User: The target is the L25 domain of a cyanobacterial large ribosomal subunit protein, bL25: MAAPTAQEISNKLEMFERDTTITPRKIRSIGLIPATIYGKHFEPMSIQVNAHDFQLMLQRGIRNFELNGCGKTIEAKVHQLQKVSTKEQVLHAEFLVTGK

The starting binder is a nanobody: QVQLQESGGGLVQAGGSLRLSCAASGTISSSSFMGWYRQAPGKEREFVAAINYDGRTAYADSVKGRFTISRDNAKNTVYLQMNSLKPEDTAVYYCAVLGYIPSSGNSYRYWGQGTQVTVSS

Folding the sequences together gives this model.
Amino acid sequence: MAAPTAQEISNKLEMFERDTTITPRKIRSIGLIPATIYGKHFEPMSIQVNAHDFQLMLQRGIRNFELNGCGKTIEAKVHQLQKVSTKEQVLHAEFLVTGK
Amino acid sequence: QVQLQESGGGLVQAGGSLRLSCAASGTISSSSFMGWYRQAPGKEREFVAAINYDGRTAYADSVKGRFTISRDNAKNTVYLQMNSLKPEDTAVYYCAVLGYIPSSGNSYRYWGQGTQVTVSS
């Protein structure tokens, strides 16, 4: 029998359009992290991602992500993280586009 | 792939109550978020309430303490109990799901067609 997902460590992360009618605190309270994607020749995007999934991937050392959602697939790296200083909770992430 | 059907809207006097339901059909990922938005005539659509897959909730300040969102995971249904209704709550209420489509890698916000809530003074 094989492990269900054999050795693959996925760098794929769902993203959703940022809902600007909801404060970041409320977004976090339901398990999402607000984030920004930017880059050269890239119209900046405000998004939100699953907090549990993202933080687990970061814990596993993943820093290069394939962001899927909003009708797009974007390759990007984590450029900045804003964290609670006494916890591993991520408050905001900035992704820098690495591919096209 | 996800279809949303709202029900429970109607006409009610100020101070009254209504309970909205939204049944989702199709495949919803375990990381899905469900919620309610509303749009009054001449205004932009605004957030009302959301509930995540593990039951955590968030509410707009204007409805906190009066509205309660709940979720029945077995039925893929979300409810909005609206108490102490005010004329200002008059709007079309839309159910929303943040869904994931694995085969395309796309995540979309799915919307229902809306249900009218009218609160008379």

Where do they meet?

Model: On a surface of target helices, strands and loops. Binder Phe33 lies against target Ile30 and Leu32, while binder Leu98 and Ser107 cover target Phe16. Salt bridges join binder Asp61 to target Lys26 and binder Arg109 to target Asp19. Numbering is sequential along each chain, without antibody conventions. All structures and outcomes here are computed predictions, not measurements.

User: With that binder as the baseline, would one expect Y53N plus Y100R to lower predicted binding?

Model: Yes, weaker binding is predicted, so the baseline stays. Tyr53 in CDR2 grazes target Asn50 and His52, and Tyr100 in CDR3 rests against target Glu14. Without these rings, the candidate cannot be placed reliably, and neither change can be singled out.

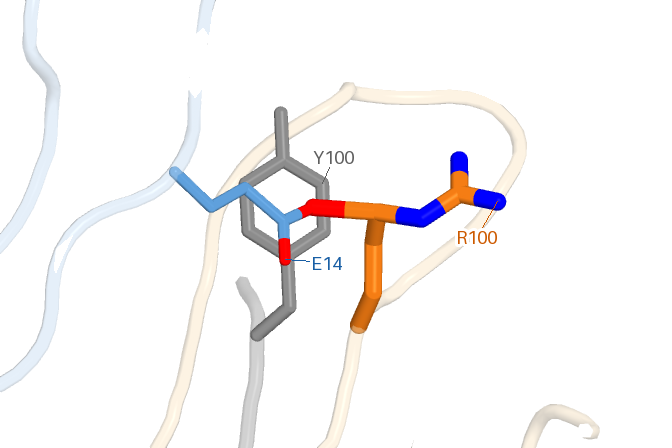
Y100R near target Glu14, with the old side chain gray, the new one orange and target residues blue. Only one of the repeated predictions is pictured each time, with dashes for its possible hydrogen bonds; some don't hold up in repeat predictions, and the text doesn't count them.

User: How would you categorise Y100R alone: predicted to enhance affinity, reduce it or leave it level?

Model: Predicted to leave it about level, so it is not adopted. Arginine keeps the contact with target Glu14 and adds a salt bridge, perhaps just offsetting the lost ring. The previous setback therefore seems to involve Y53N, alone or in combination.

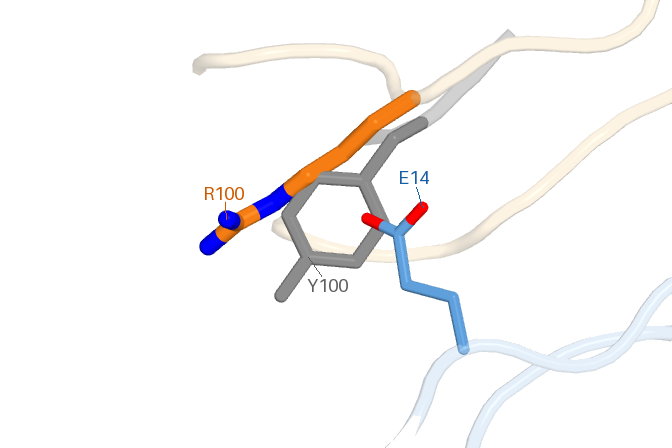
Y100R beside target Glu14.

User: Which is predicted to bind more tightly, a candidate with R56D and Y108A or the baseline?

Model: The baseline. Arg56 in CDR2 skims target Ser29, Ile30 and Gly31, while Tyr108 in CDR3 leans on target Gly71. The candidate has no dependable binding geometry, and either the charge reversal or the missing ring could be responsible.

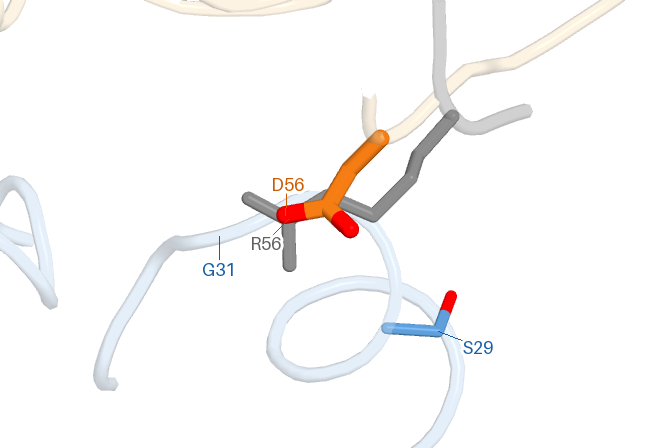
R56D near target Ser29 and Gly31.

User: Could R56H with Y100D boost predicted binding?

Model: No, it likely reduces predicted binding sharply, and both are dropped. The model finds no convincing fit. Histidine shortens the binder's reach toward target Ser29, and aspartate brings negative charge near target Glu14. Repulsion is plausible, but unproven with both changed together.

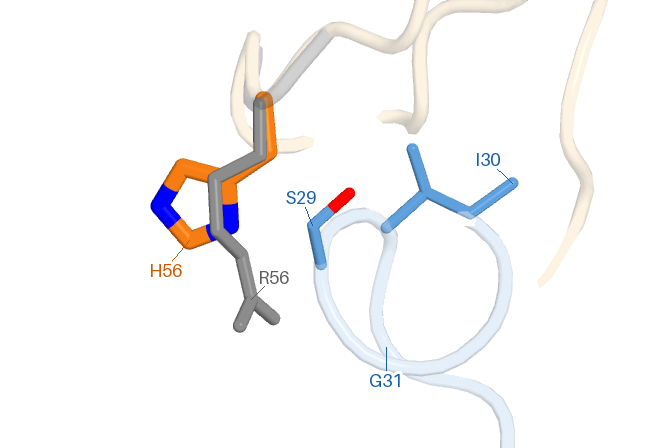
R56H near target Ser29, Ile30 and Gly31, with the candidate overlaid on the earlier design's pose.

User: Is a candidate with S31R and G105K expected to bind less well than the baseline?

Model: No, it is expected to bind far better, and becomes the baseline. In CDR1, Ser31's hydrogen bond to target Glu14 gives way to a salt bridge from Arg31 to target Asp53. In CDR3, Gly105 only brushes target Asn68 and Gly69, whereas Lys105 pairs with target Glu66, lies against Asn68 and bonds backbone to backbone with Gly69.

Binder Tyr53 also gains a hydrogen bond to target Asn50, and binder Tyr100 now reaches target Phe16 and Asn68. Long, positive side chains appear to suit these acidic spots, though their separate contributions are unknown.

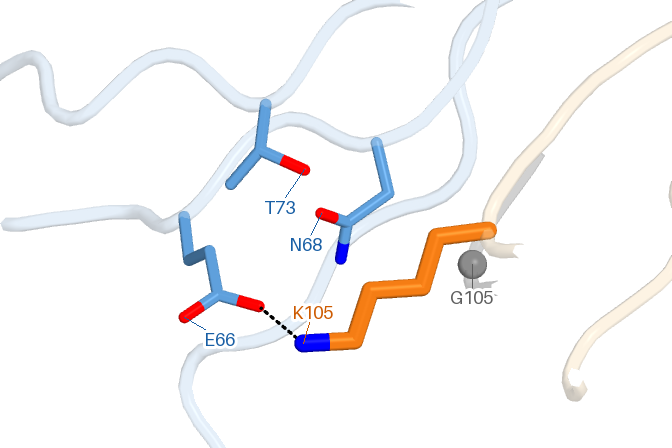
G105K with target Glu66, Asn68 and Thr73.

User: Is predicted binding impaired by D54N with K105R?

Model: No, it is enhanced in the prediction, and both join the baseline. Position 54 in CDR2 has no lasting target contact either way. Arg105 retains lysine's interactions, although it nears the similarly charged target Lys12. Binder Arg56 trades its contact with target Ile30 for hydrogen bonds to the backbone of target Arg28 and Ser29. That rearrangement may help, but cannot be assigned to either change.

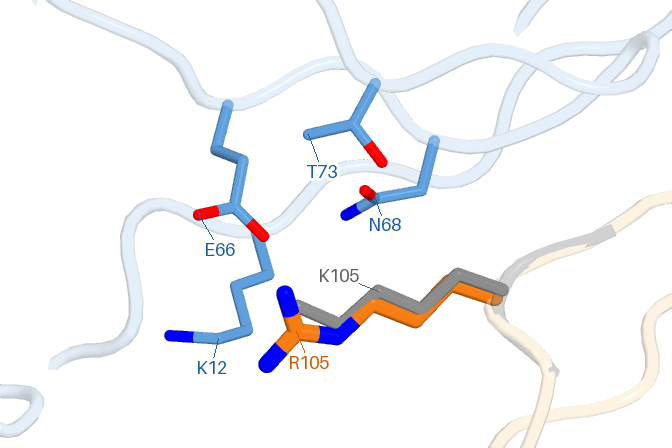
K105R among target Lys12, Glu66, Asn68 and Thr73.

User: Would one anticipate a drop in predicted binding from N52P?

Model: Yes, much weaker binding is predicted, so Asn52 stays. This CDR2 residue touches target Ile30 and hydrogen-bonds to its backbone. Proline cannot donate a hydrogen bond and may distort the loop, which could explain why no credible complex emerges.

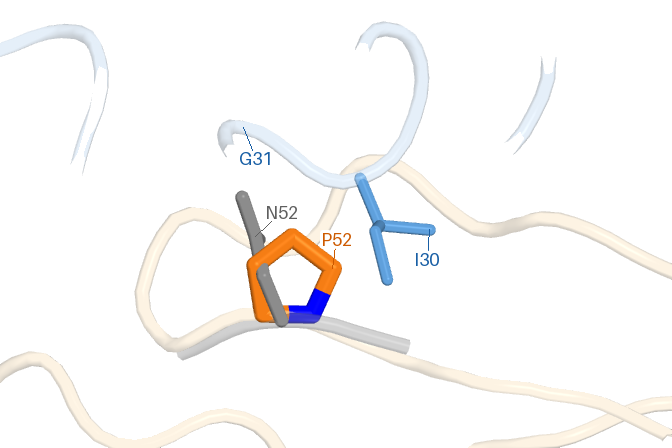
N52P beside target Ile30 and Gly31.

User: On the present baseline, how would you categorise the predicted effect of Y100R?

Model: Strongly affinity-reducing in the model, so tyrosine stays. Its ring now spans target Glu14, Phe16 and Asn68, while arginine reaches only Glu14. Binder Phe33, Ala50 and Arg56 lose contacts too. A change that was neutral earlier is now costly, probably because the ring has more to do.

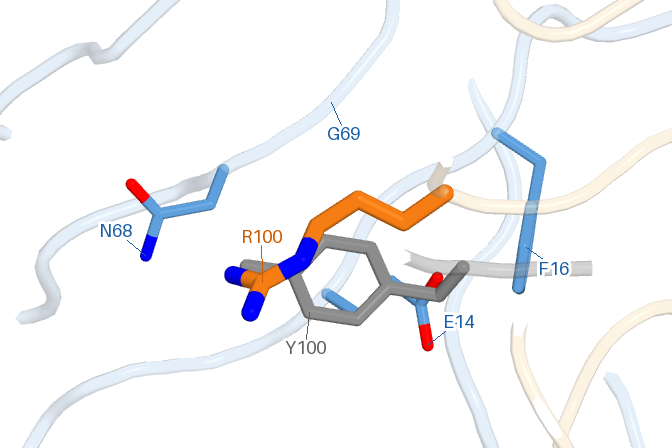
Y100R with target Glu14, Phe16, Asn68 and Gly69.

User: Which should bind more tightly in the model, a candidate with N52Y and R105Y or the baseline?

Model: The baseline, by a wide predicted margin. The candidate's position is unresolved. Tyrosine may be too bulky to replace Asn52 against target Ile30, and at 105 it lacks the charge to pair with target Glu66. Either could matter.

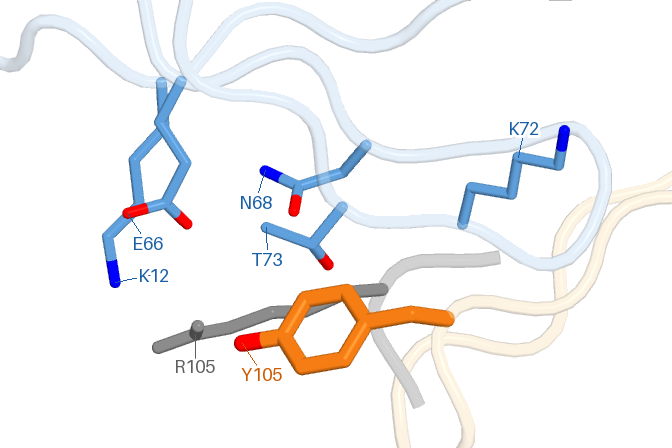
R105Y near target Lys12, Glu66, Asn68 and Lys72.

User: Could R105G with N106G boost predicted binding?

Model: No, it likely reduces predicted binding greatly, and neither is kept. Arg105's interactions vanish, as do Asn106's hydrogen bonds to the backbone of target Cys70 and Gly71. Neither glycine holds the target, and binder Tyr100 and Ser107 also lose contacts, suggesting that a more flexible CDR3 loosens as a whole.

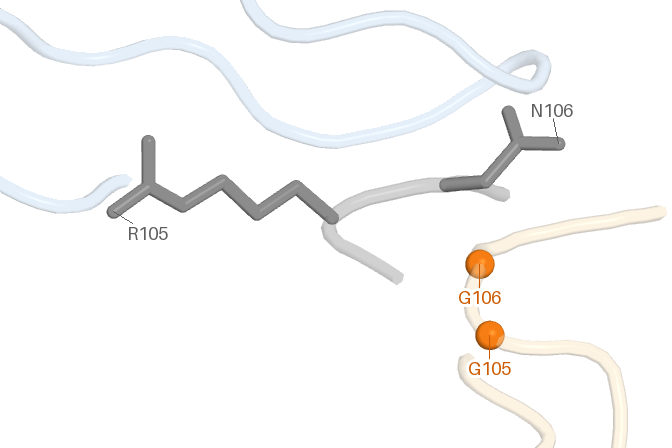
R105G and N106G, with the old binder overlaid on the new pose and no target residue near enough to draw.

User: Is the R105H candidate expected to bind less well than the baseline?

Model: Yes, it is predicted to bind less well, so Arg105 remains. Histidine preserves the contacts with target Asn68 and Gly69 but loses the salt bridge to target Glu66, and binder Asn106 lets go of target Cys70. Being shorter and mostly neutral, histidine avoids the like charge of target Lys12, but the salt bridge apparently matters more.

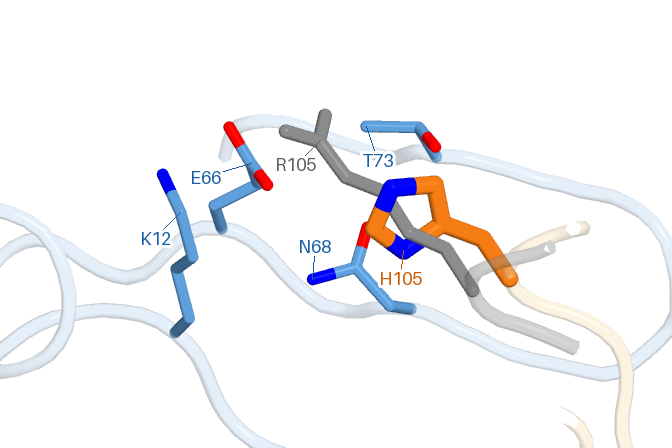
R105H among target Lys12, Glu66, Asn68 and Thr73.

User: Is predicted binding impaired by S107T?

Model: No, it is predicted to be preserved, and the baseline keeps serine. Both hydroxyl-bearing CDR3 residues hydrogen-bond to the backbone of target Met15 and Cys70 and touch target Phe16. Threonine adds contact with target Gly69, but binder Tyr100 leaves Phe16, seemingly an even trade.

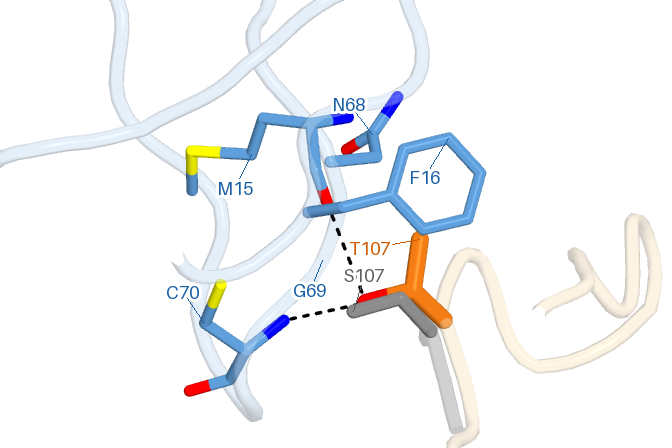
S107T with target Met15, Phe16, Asn68, Gly69 and Cys70.

User: Would one anticipate a drop in predicted binding from G99F?

Model: No, better binding is predicted, and Phe99 enters the baseline. The contacts don't explain why, since both residues only graze target Phe16. Replacing flexible glycine might steady CDR3, but that is conjecture.

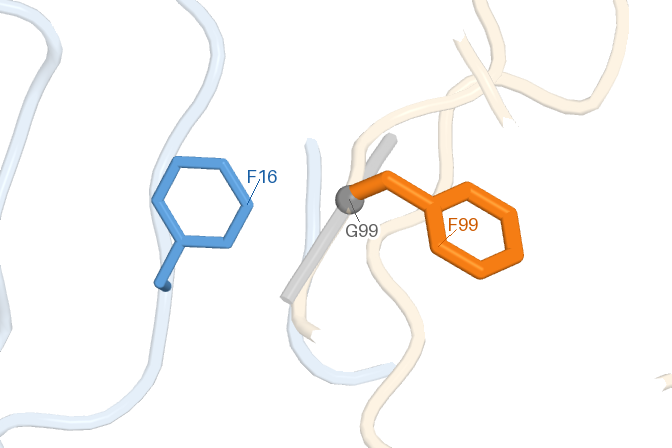
G99F near target Phe16.

User: Which category does the prediction give L98I: enhancing, reducing or neutral?

Model: Predicted affinity falls steeply, so leucine stays. Leu98 in CDR3 sits against target Phe16, while the isoleucine candidate cannot be positioned with confidence. Isoleucine is equally large and hydrophobic but branches nearer the backbone, so shape seems to be decisive.

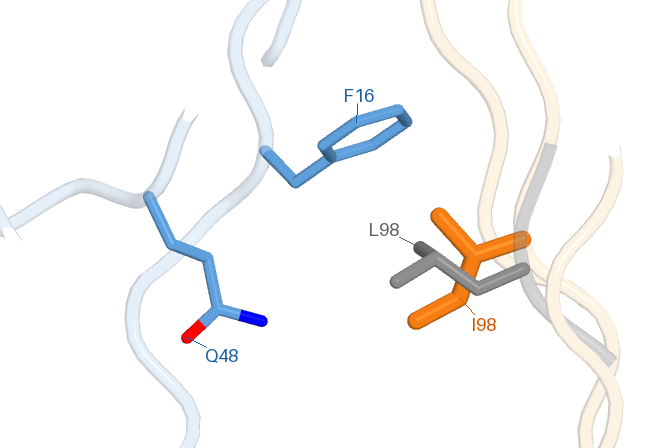
L98I beside target Phe16 and Gln48.

User: Which is predicted to bind more tightly, a candidate with Y100H and S107Q or the baseline?

Model: The baseline, by far in the prediction. His100 merely brushes target Phe16, losing tyrosine's broad coverage, and the longer Gln107 makes none of serine's hydrogen bonds. The binder shifts: its Phe99 settles onto Phe16, but its Phe33 and Leu98 leave that ring. New contacts with target Lys26 and Ile30 apparently cannot compensate.

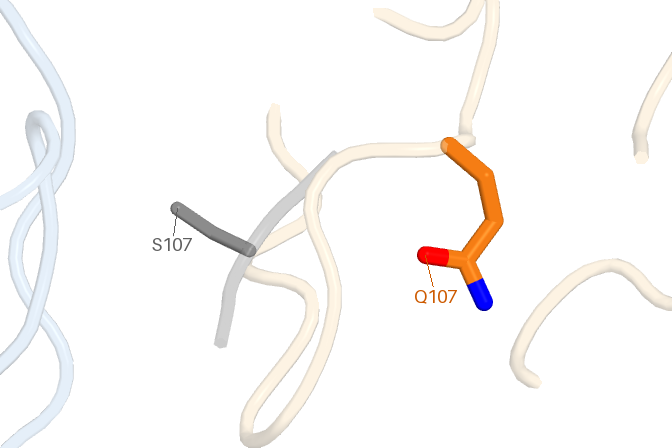
S107Q, with the old binder overlaid on the new pose and no target residue within drawing range.

User: Could R31S with R56N boost predicted binding?

Model: No, it likely weakens predicted binding severely, and both arginines stay. Arg31 pairs with target Asp53, and Arg56 bonds to the backbone of target Arg28 and Ser29. The shorter, neutral replacements probably cannot reach those partners, though with no trustworthy complex their effects are inseparable.

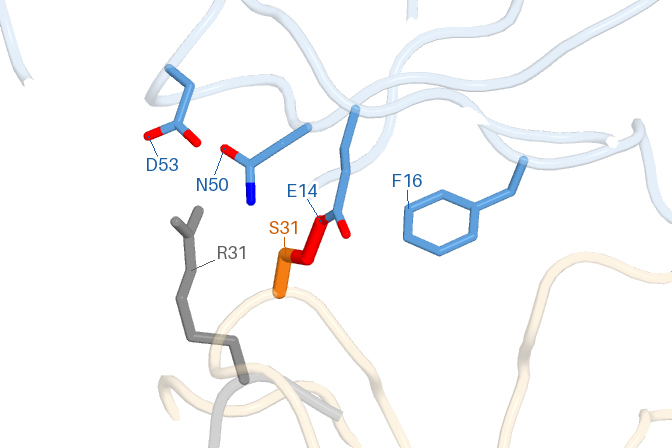
R31S with target Glu14, Phe16, Asn50 and Asp53.

User: Is a candidate with Y100A and N106D expected to bind less well than the baseline?

Model: Yes, it is expected to bind far less well, and is set aside. Ala100 scarcely reaches target Glu14. Asp106 loses the bonds to target Cys70 and Gly71, plausibly because its side chain cannot donate hydrogen bonds to backbone carbonyls. Binder Arg105 also parts from target Glu66 and Asn68, so the damage spreads beyond the changed residues.

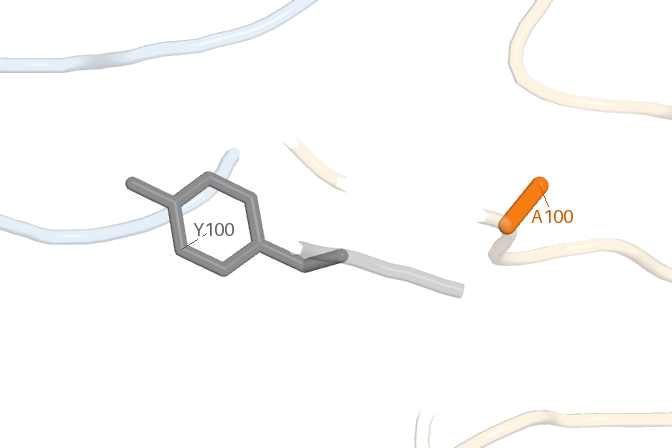
Y100A, with the old binder overlaid on the new pose and no target residue close enough to show.

User: Is predicted binding impaired by F33Q with A50W?

Model: Yes, heavily in the prediction, so neither is adopted. Phe33 in CDR1 covers target Phe16, Ile30 and Leu32, and Ala50 in CDR2 fits against Ile30. No reliable arrangement emerges afterward. Glutamine may be too polar for this hydrophobic patch, tryptophan too large, or both.

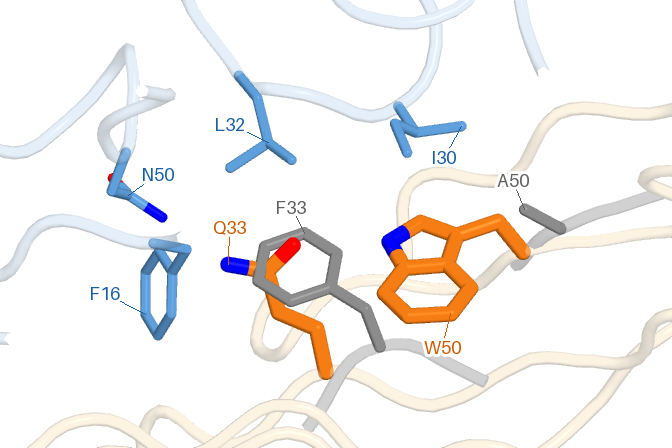
F33Q and A50W with target Phe16, Ile30, Leu32 and Asn50.

User: Would one expect N106S to lower predicted binding?

Model: Yes, weaker binding is predicted, so Asn106 stays. Serine only skims target Gly69 and loses the hydrogen bonds to target Cys70 and Gly71. Like the glycine and aspartate tried here, it lacks asparagine's amide, which seems well placed to reach that backbone.

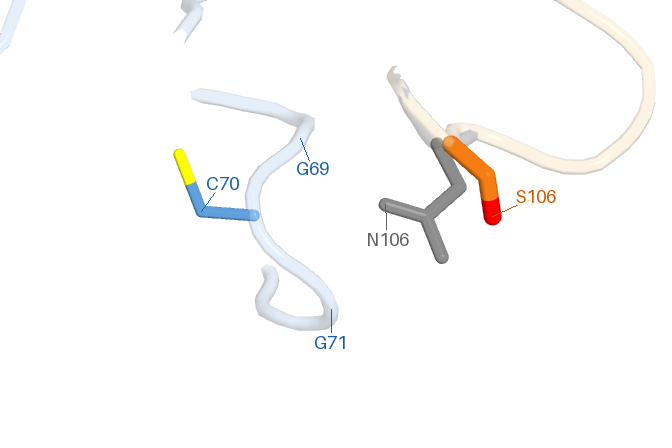
N106S beside target Gly69, Cys70 and Gly71.

User: Which design comes out best overall?

Model: The one carrying S31R, D54N, G99F and G105R, predicted to bind far better than the start, with a confidently modelled interface: QVQLQESGGGLVQAGGSLRLSCAASGTISSRSFMGWYRQAPGKEREFVAAINYNGRTAYADSVKGRFTISRDNAKNTVYLQMNSLKPEDTAVYYCAVLFYIPSSRNSYRYWGQGTQVTVSS

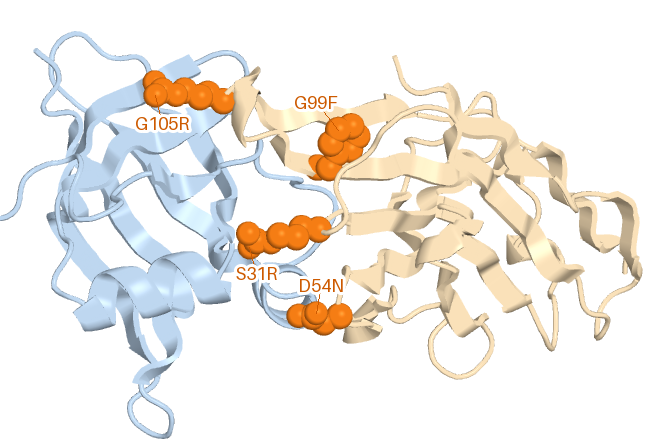
The whole final complex, target pale blue and binder pale orange, with side chains that differ from the start as orange spheres.

User: What does this target want from a binder?

Model: The predictions favor a closely fitted hydrophobic centre, with binder Phe33, Ala50, Leu98 and Tyr100 covering target Phe16, Ile30 and Leu32 between them. Phenylalanine at 99 also helps, for unclear reasons.

Around that centre, they favor long, positive side chains at binder 31 and 105, facing target Asp53 and Glu66. Exposed target backbone suits hydrogen-bonding side chains: asparagine at binder 52 and 106, arginine at 56, and serine or threonine at 107. The salt bridges from binder Asp61 to target Lys26 and binder Arg109 to target Asp19 persist, though their worth is untested.

The predictions argue against proline at 52, isoleucine at 98, losing the charge at 105 or the amide at 106, and replacing Tyr100 once it lies across target Phe16 and Asn68.